# Fitting a helical minibinder to a DUF2383 domain

The site poses a problem of mixed chemistry: exposed leucines, valines and a tyrosine lie among acidic and basic side chains, so a binder has to cover greasy surface without stranding charges. The target is a DUF2383 domain-containing protein from Pseudomonadota, possibly one domain of a longer chain, and the binder is a 66-residue, two-helix minibinder.

Target sequence: MRNQIINEHDADVLSHIVNVCEDGKQFYQHAAQQAHNPALRQVFNEQLKARLLVINALRPEYEMRKAKPLSREQTVEGRLRELYTEVKTALVADDKEDYVLVEQLLASEDRTLIEMQEAINALSNPALSMQLNDQLTHIQQAHARMHHLKSVLKSH

Starting binder: QRMTYRERIRRRRRQRQFAEFQEEYPALQKKLKKSPKNGKNAPKVLELLAFLRAFLKQLEAELASQ

Predicted complex (target, then binder):
């Protein structure tokens, strides 16, 4: 399972990926609690689980290298996005809240996918890069389902 | 001395998000003003906007202190 000593640069890159996934996990977790549509809740939980898989794969690698725990706290950037979303949902009628949630999650996710790809490209260990590309595929698949749901919600 | 990957990306993310929300915030205030009589939730929305404004000021101070 654990395969090799990661260098300091790669540990640094992994910590960023974990931070991004932790933000996403918490965002989807809160969004699933707010969503009215059961199909949305299911997709949000799938995205939450995808982030958790990445976190569980990478956090131990970082913590072994650094011999200290990596924070589980949401980043400032993640918290700002959630606060902004809370404001936007408070300004719309209840039947529009699901669209706002999907809209805001997709905007955050578009940026997240770019940052994860950049981070994967910055890794020096090719086996680690390959593993993370496989996990990114799962996140991209759920992302496509969210785009479909957004278009359905907009038409209704 | 060279910044780590995480330090570079964290700085870039914070600058981008600060600029994004600073641009969006006035539009949210305008939406509230345009619909004042439908605003049973106006005190709650104003509280959330005040919270967001305070958060943006804190982030601005952090970026200025490097």
């Amino acid at each position: 399972m654990r395969n090799q000593i990661i260098n300091e640069h790669d540990a640094d890159v992994l910590s960023h990926i974990v931070n991004v996934c932790e933000d996403g996990k918490q965002f989807y977790q809160h969004a699933a609690q707010q969503a009215h549509n059961p199909a949305l809740r299911q997709v949000f939980n799938e995205q939450l689980k995808a982030r958790l898989l990445v976190i569980n794969a990478l956090r131990p690698e970082y913590e072994m290298r650094k011999a200290k725990p990596l924070s589980r706290e949401q980043t400032v950037e993640g918290r700002l996005r959630e606060l902004y979303t809370e404001v936007k949902t408070a300004l719309v009628a209840d039947d529009k809240e699901d669209y706002v949630l999907v809209e805001q999650l997709l905007a955050s996710e578009d940026r997240t996918l770019i940052e994860m790809q950049e981070a994967i490209n910055a890794l020096s260990n090719p086996a680690l890069s390959m593993q993370l590309n496989d996990q990114l595929t799962h996140i991209q698949q759920a992302h496509a389902r969210m785009h479909h749901l957004k278009s359905v919600l907009k038409s209704h | 001395q060279r910044m780590t990957y995480r330090e570079r990306i964290r700085r870039r993310r914070r600058q981008r998000q600060f600029a994004e929300f600073q641009e969006e915030y006035p539009a949210l205030q305008k939406k509230l003003k345009k619909s004042p009589k439908n605003g049973k939730n106006a005190p709650k929305v104003l509280e959330l906007l005040a919270f967001l404004r305070a958060f943006l000021k804190q982030l601005e101070a952090e970026l200025a202190s490097q």

Every structure here is predicted, and every verdict on binding is computed from those predicted interfaces, not measured. Each step makes its swaps in the reference, the best binder so far, which at first is the starting design.

## Step 1: E24N and K44L

This pair comes out far behind in the prediction. In the reference, binder Glu24 hydrogen-bonds to and leans on target Tyr84, while Lys44 has no steady partner. The variant cannot be placed with confidence, so the cause stays open.

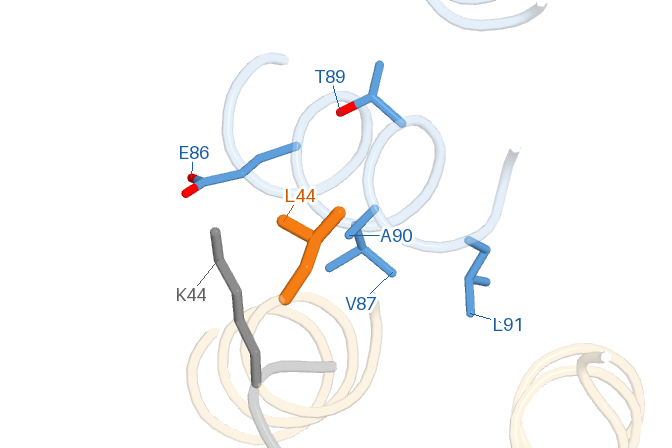
K44L near target Glu86, Val87, Ala90 and Leu91, with the variant laid onto the earlier pose (old side chain gray, new one orange, target residues blue). Here and below, any dashes link polar atoms that lie close in one sampled model; the discussion ignores those that don't recur across predictions.

## Step 2: L56Y and L59M

The model makes this variant less likely to bind. On the binder's second helix, Leu56 rests on target Leu80, and Leu59 grazes Val76 and Leu80. Neither replacement keeps a steady contact, suggesting that extra length does not help cover this patch.

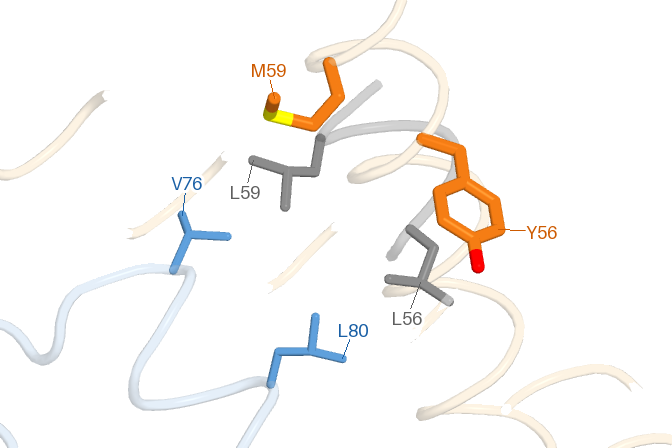
L56Y and L59M beside target Val76 and Leu80.

## Step 3: R6S, F21L and F55A

These swaps are predicted to be tolerated, though the reference stays. Binder Ser6 keeps the backbone hydrogen bond to target Asp12 and adds another. Leu21 retains only target Tyr84, and Ala55 only Leu80. The new bond may offset the thinner packing, but the effects cannot be separated.

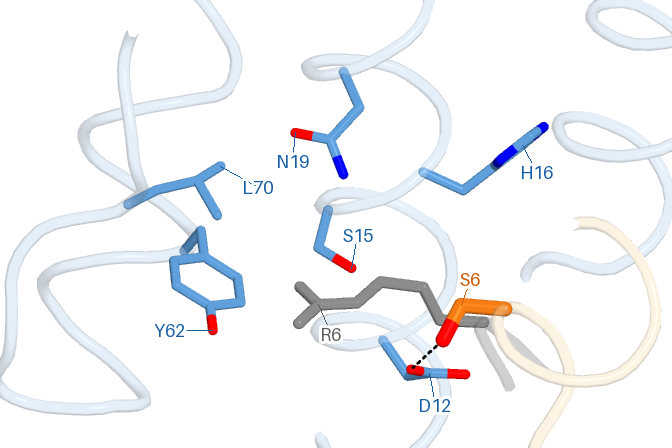
R6S with target Asp12, Ser15 and His16.

## Step 4: R14D, L48V and F55I

The trio falls behind in the prediction, and its pose is uncertain. Binder Arg14 forms a salt bridge with target Glu77, which aspartate would be expected to repel. The other swaps shrink side chains covering the target's Leu80 to Val87 stretch.

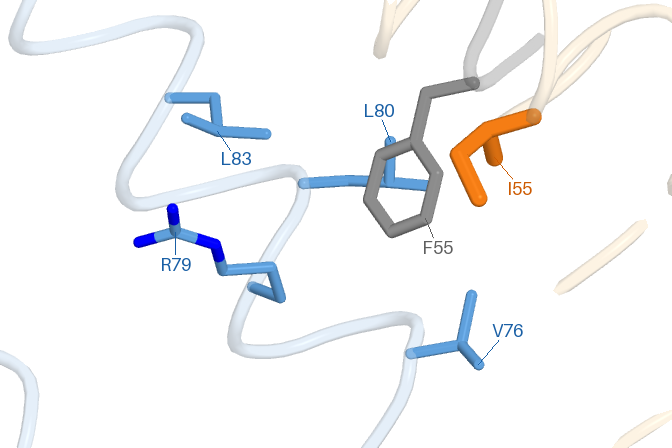
F55I near target Val76, Arg79, Leu80 and Leu83.

## Step 5: R12W, L28F and L59Y

Together these are predicted to be damaging. Binder Trp12 lies against target Arg111 but gives up arginine's salt bridge to Glu118. Phe28 keeps target Tyr84 and trades Leu91 for Val87, while Tyr59 finds no steady partner. The added rings apparently fail to repay what is lost.

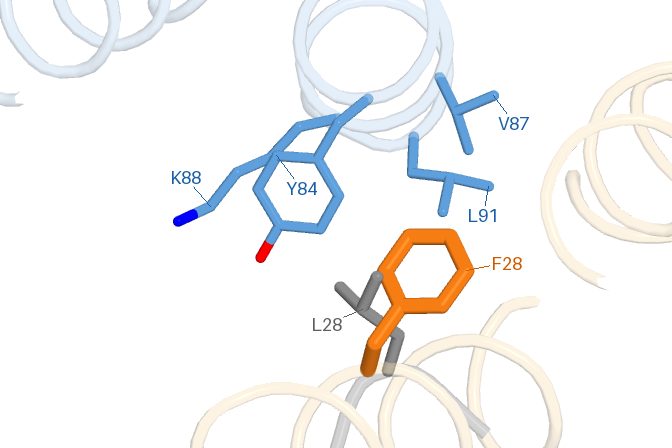
L28F among target Tyr84, Val87, Lys88 and Leu91.

## Step 6: Y5F, R14Q and Q17W

By the model, binding becomes less likely. Binder Phe5 keeps tyrosine's packing but lacks the hydroxyl that bonds to the backbone of target Ala119. Gln14 loses the salt bridge to target Glu77, and Trp17 replaces a hydrogen bond to that residue's backbone with packing on Arg81. Losing these polar links plausibly explains the drop.

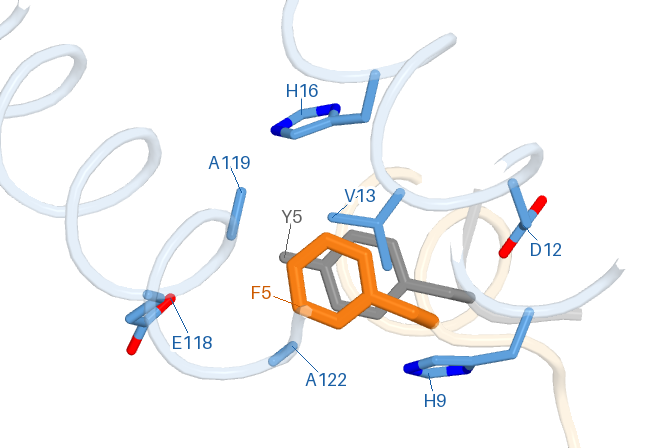
Y5F among target Asp12, Val13, His16, Ala119 and Ala122.

## Step 7: R6H, E20W and V45W

The prediction puts this variant far behind, with no reliable placement. Tryptophan cannot reproduce binder Glu20's salt bridge to target Arg81, and may crowd Ala90 and Leu91 where Val45 sits. His6 also alters the end that meets target Asp12, so the blame cannot be assigned.

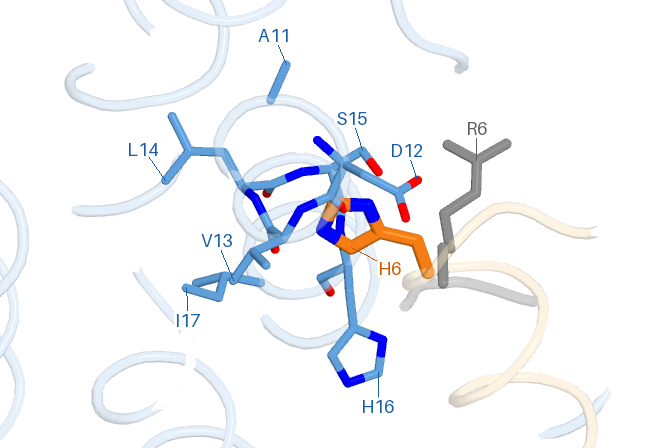
R6H near target Asp12, Ser15 and His16, with the variant laid onto the earlier pose.

## Step 8: F21H and E24D

This design trails the reference in the prediction. Binder His21 and Asp24 both hydrogen-bond to target Tyr84, but histidine loses phenylalanine's packing on Arg81 and brings a more polar ring to Leu80. Further along, binder Arg13 loses its salt bridge to target Asp23, so the cost may not be purely local.

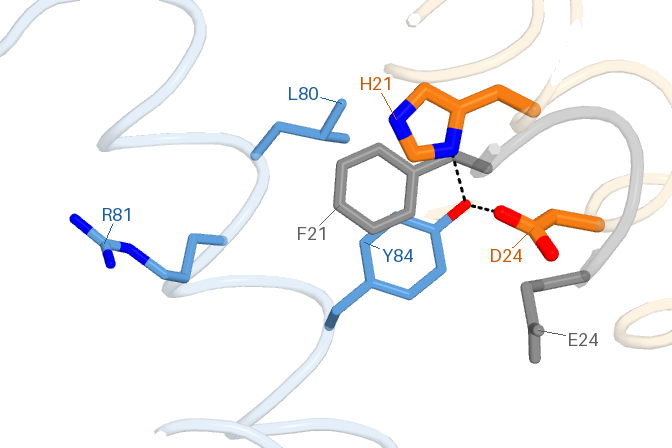
F21H and E24D against target Leu80, Arg81 and Tyr84.

## Step 9: R10K and R13H

The model rates these swaps as damaging. Binder Lys10 loses arginine's light touch on target Glu77. His13 hydrogen-bonds to target Glu115 in place of salt bridges to Asp23 and Glu115. Binder Thr4 and Tyr5 also lose hydrogen bonds to target Asp12, suggesting a looser N-terminal end.

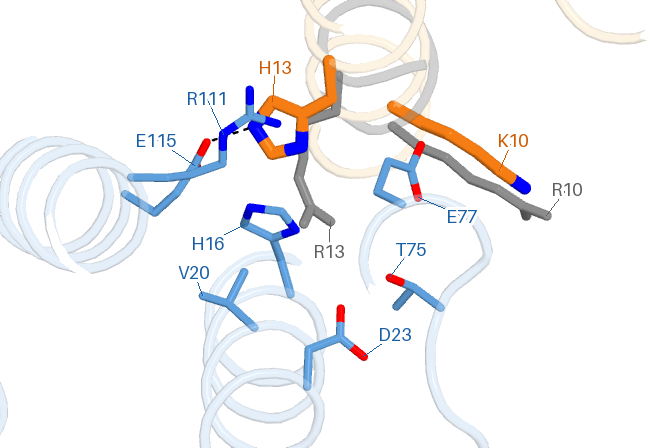
R13H and R10K near target Asp23, Glu77, Arg111 and Glu115.

## Step 10: Y5S and R13N

Binding is far less likely by the model, which settles on no clear pose. Serine removes the binder ring that nestles among target Val13, His16, Ala119 and Ala122, and asparagine removes binder Arg13's charge. The lost ring is a plausible culprit, though it is not tested alone.

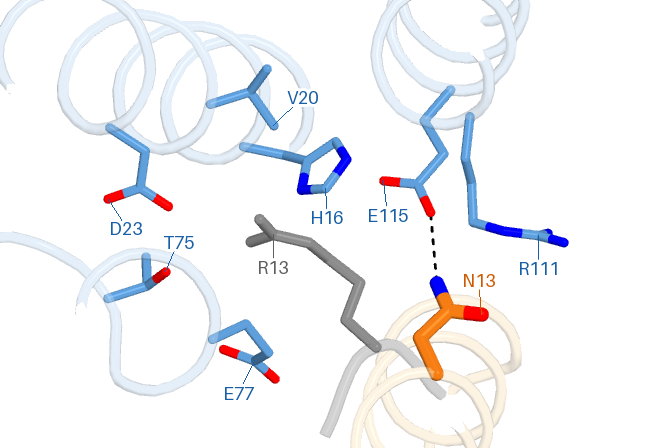
R13N near target Asp23, Glu77 and Glu115.

## Step 11: R6Y, E24K and L28F

These come out behind in the prediction, without a dependable pose. Lysine reverses the binder's charge beside target Tyr84, with Arg81 nearby, while larger rings arrive near Asp12 and Leu91. Either repulsion or crowding could contribute.

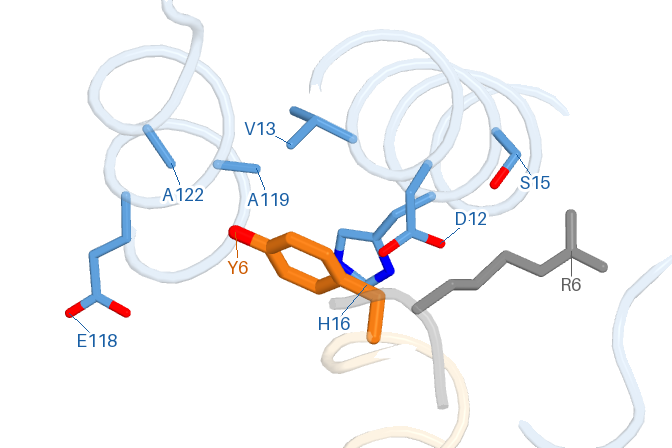
R6Y near target Asp12, Ser15 and His16.

## Step 12: R14A and E20K

This pair is predicted to be severely damaging. Binder Arg14 can no longer pair with target Glu77, and Lys20 puts a positive charge where glutamate pairs with target Arg81. The pose is uncertain, but broken charge matching is a reasonable inference.

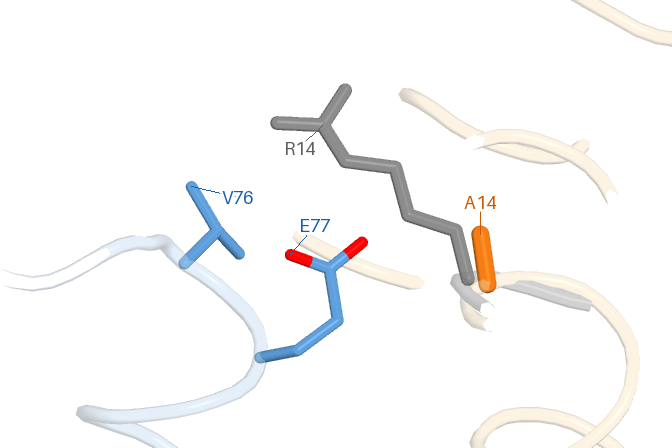
R14A beside target Val76 and Glu77.

## Step 13: R6S, L52I and L59Y

The prediction comes out about level, and the reference is kept. Binder Ser6 again adds a hydrogen bond to target Asp12. Ile52 only brushes target Leu80, and Tyr59 makes no steady contact; both replace leucines that contribute little direct packing here.

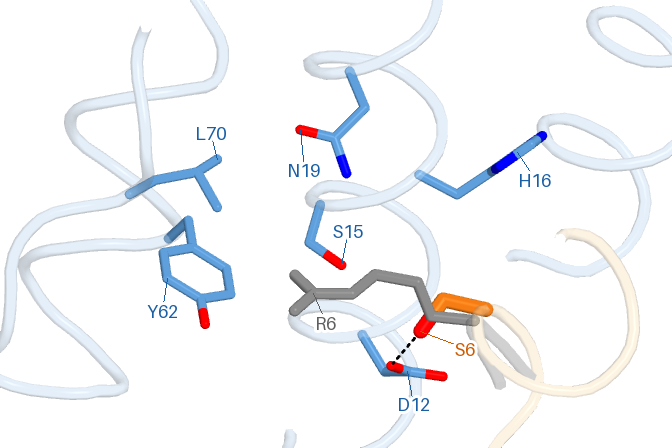
R6S beside target Asp12, Ser15 and His16.

## Step 14: R14N, Q17K and V45I

The model finds this variant less likely to bind and cannot place it firmly. The swaps remove binder Arg14's charge and Gln17's amide, both directed at target Glu77, and enlarge Val45 beside Ala90 and Leu91. Every variant lacking Arg14 has fallen behind, though always with other swaps.

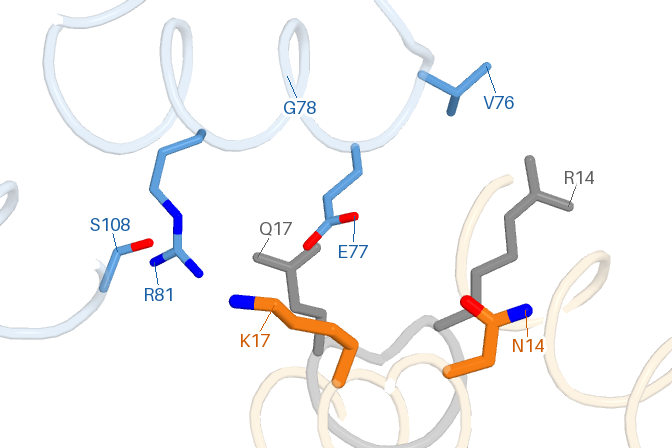
Q17K and R14N near target Glu77 and Arg81.

## Step 15: E20Q, L48F and L52F

This combination lands behind in the prediction. Binder Phe48 spreads across target Leu80, Leu83, Tyr84 and Val87, and Phe52 reaches Leu80. However, Gln20 reduces the salt bridge with target Arg81 to a hydrogen bond, and binder Arg13 loses target Asp23. Broader packing seems not to compensate.

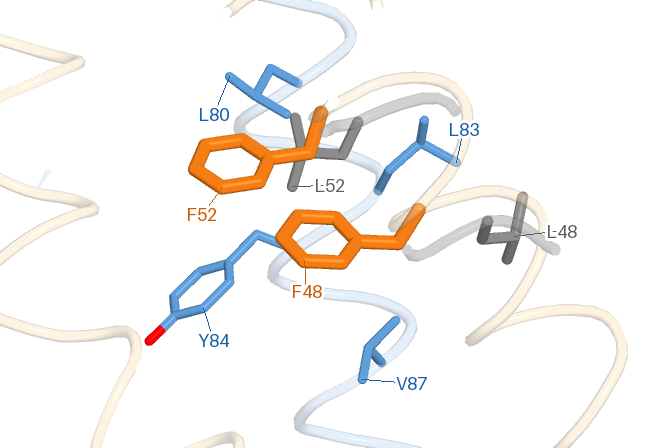
L48F and L52F against target Leu80, Leu83, Tyr84 and Val87, with the old binder laid onto the new pose.

## Step 16: I9Q, A27S and K31D

These swaps come out ahead in the prediction and become the reference. Binder positions 27 and 31 previously have no steady partners. Now Ser27 hydrogen-bonds to target Lys88, while Asp31 forms a salt bridge with it and touches Leu91. Gln9 preserves isoleucine's packing on target His16. Offering an acid to Lys88 makes chemical sense, although no swap is isolated.

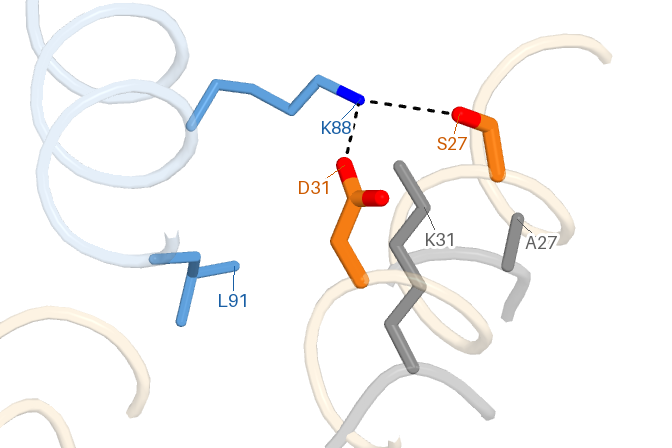
K31D and A27S with target Lys88 and Leu91.

## Step 17: R13I, R16E and E24N

The set is predicted to be advantageous and is carried forward. Binder Arg16 lies against target Arg111, like charge on like charge; Glu16 turns that into a salt bridge, probably helping. Ile13 surrenders its salt bridges and packs on target Glu77 and Arg111, so arginine is dispensable here.

Binder Asn24 trades a salt bridge to target Arg81 for a hydrogen bond to Tyr84, showing that this swap from step 1 can work in another setting. Binder Asp31's bridge to target Lys88 disappears.

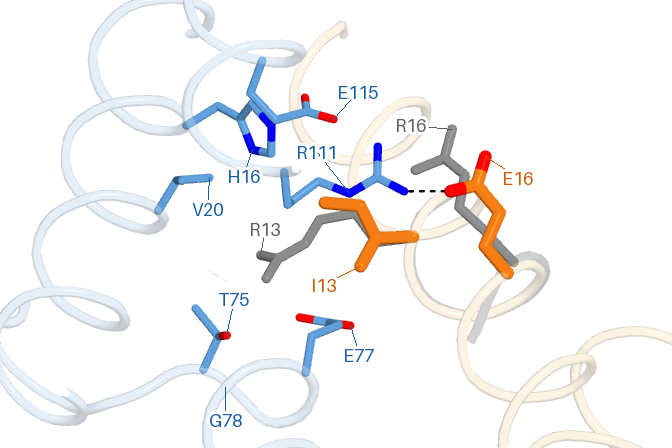
R13I and R16E near target Glu77, Arg111 and Glu115.

## Step 18: R12M, E16D and F21D

Against the new reference, this variant falls far behind in the prediction. Binder Asp16 still pairs with target Arg111, which points suspicion elsewhere. Met12 loses salt bridges to target Glu115 and Glu118, and Asp21 hardly reaches Leu80 and Tyr84, leaving a charge where a ring covered hydrophobic surface.

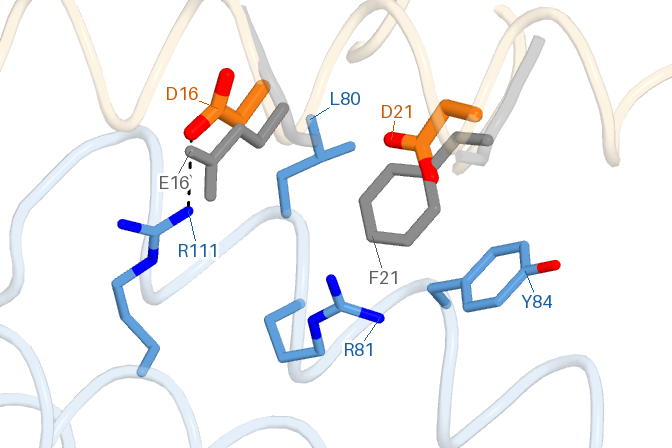
F21D and E16D with target Leu80, Arg81, Tyr84 and Arg111.

## Step 19: R6S and F51I

By the model, this pair is more likely to bind, and it becomes the reference. Binder Ser6 gives up target Ser15, keeps His16 and gains a hydrogen bond to Asp12. Ile51 retains phenylalanine's contact with target Leu83. Elsewhere, binder Gln9 gains hydrogen bonds to target Glu115 and Glu118, and Leu52 reaches Val87. The smaller side chains may let the helices settle better.

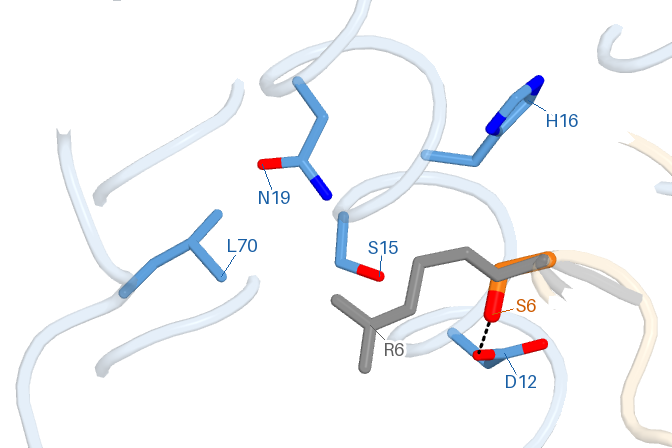
R6S near target Asp12, Ser15 and His16.

## What the target wants

The best design is that of step 19, far ahead of the start in the prediction and with a confidently modelled interface. It carries R6S, I9Q, R13I, R16E, E24N, A27S, K31D and F51I.

Final binder: QRMTYSERQRRRIRQEQFAEFQENYPSLQKDLKKSPKNGKNAPKVLELLAILRAFLKQLEAELASQ

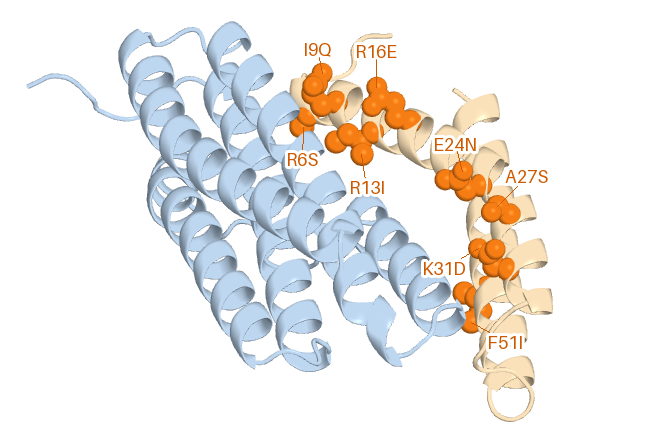
The final complex, with the target pale blue, the binder pale orange and side chains that differ from the start as orange spheres.

At the binder's N-terminal end, the predictions favor Tyr5 between target Val13 and Ala122, with small, polar Ser6 bonding to Asp12. Along the first helix they favor matched charges: binder Arg10 and Arg14 for target Glu77, Arg12 for Glu115 and Glu118, Glu16 for Arg111, and Glu20 for Arg81. Binder amides at 9, 17 and 24 add hydrogen bonds, while isoleucine suffices at 13.

The target's strip from Leu80 to Leu91 is best covered, in the model, by binder Phe21, Leu28, Phe55 and aliphatic side chains at 45, 48, 49, 51 and 52. In the binder's loop, Lys37 reaches target Asp94 and Glu97.

The predictions argue against removing the ring at binder position 5, losing the charges at 12, 14 or 20, making 21 polar, or adding aromatic bulk for its own sake. Since swaps always come in groups, these preferences remain inferences.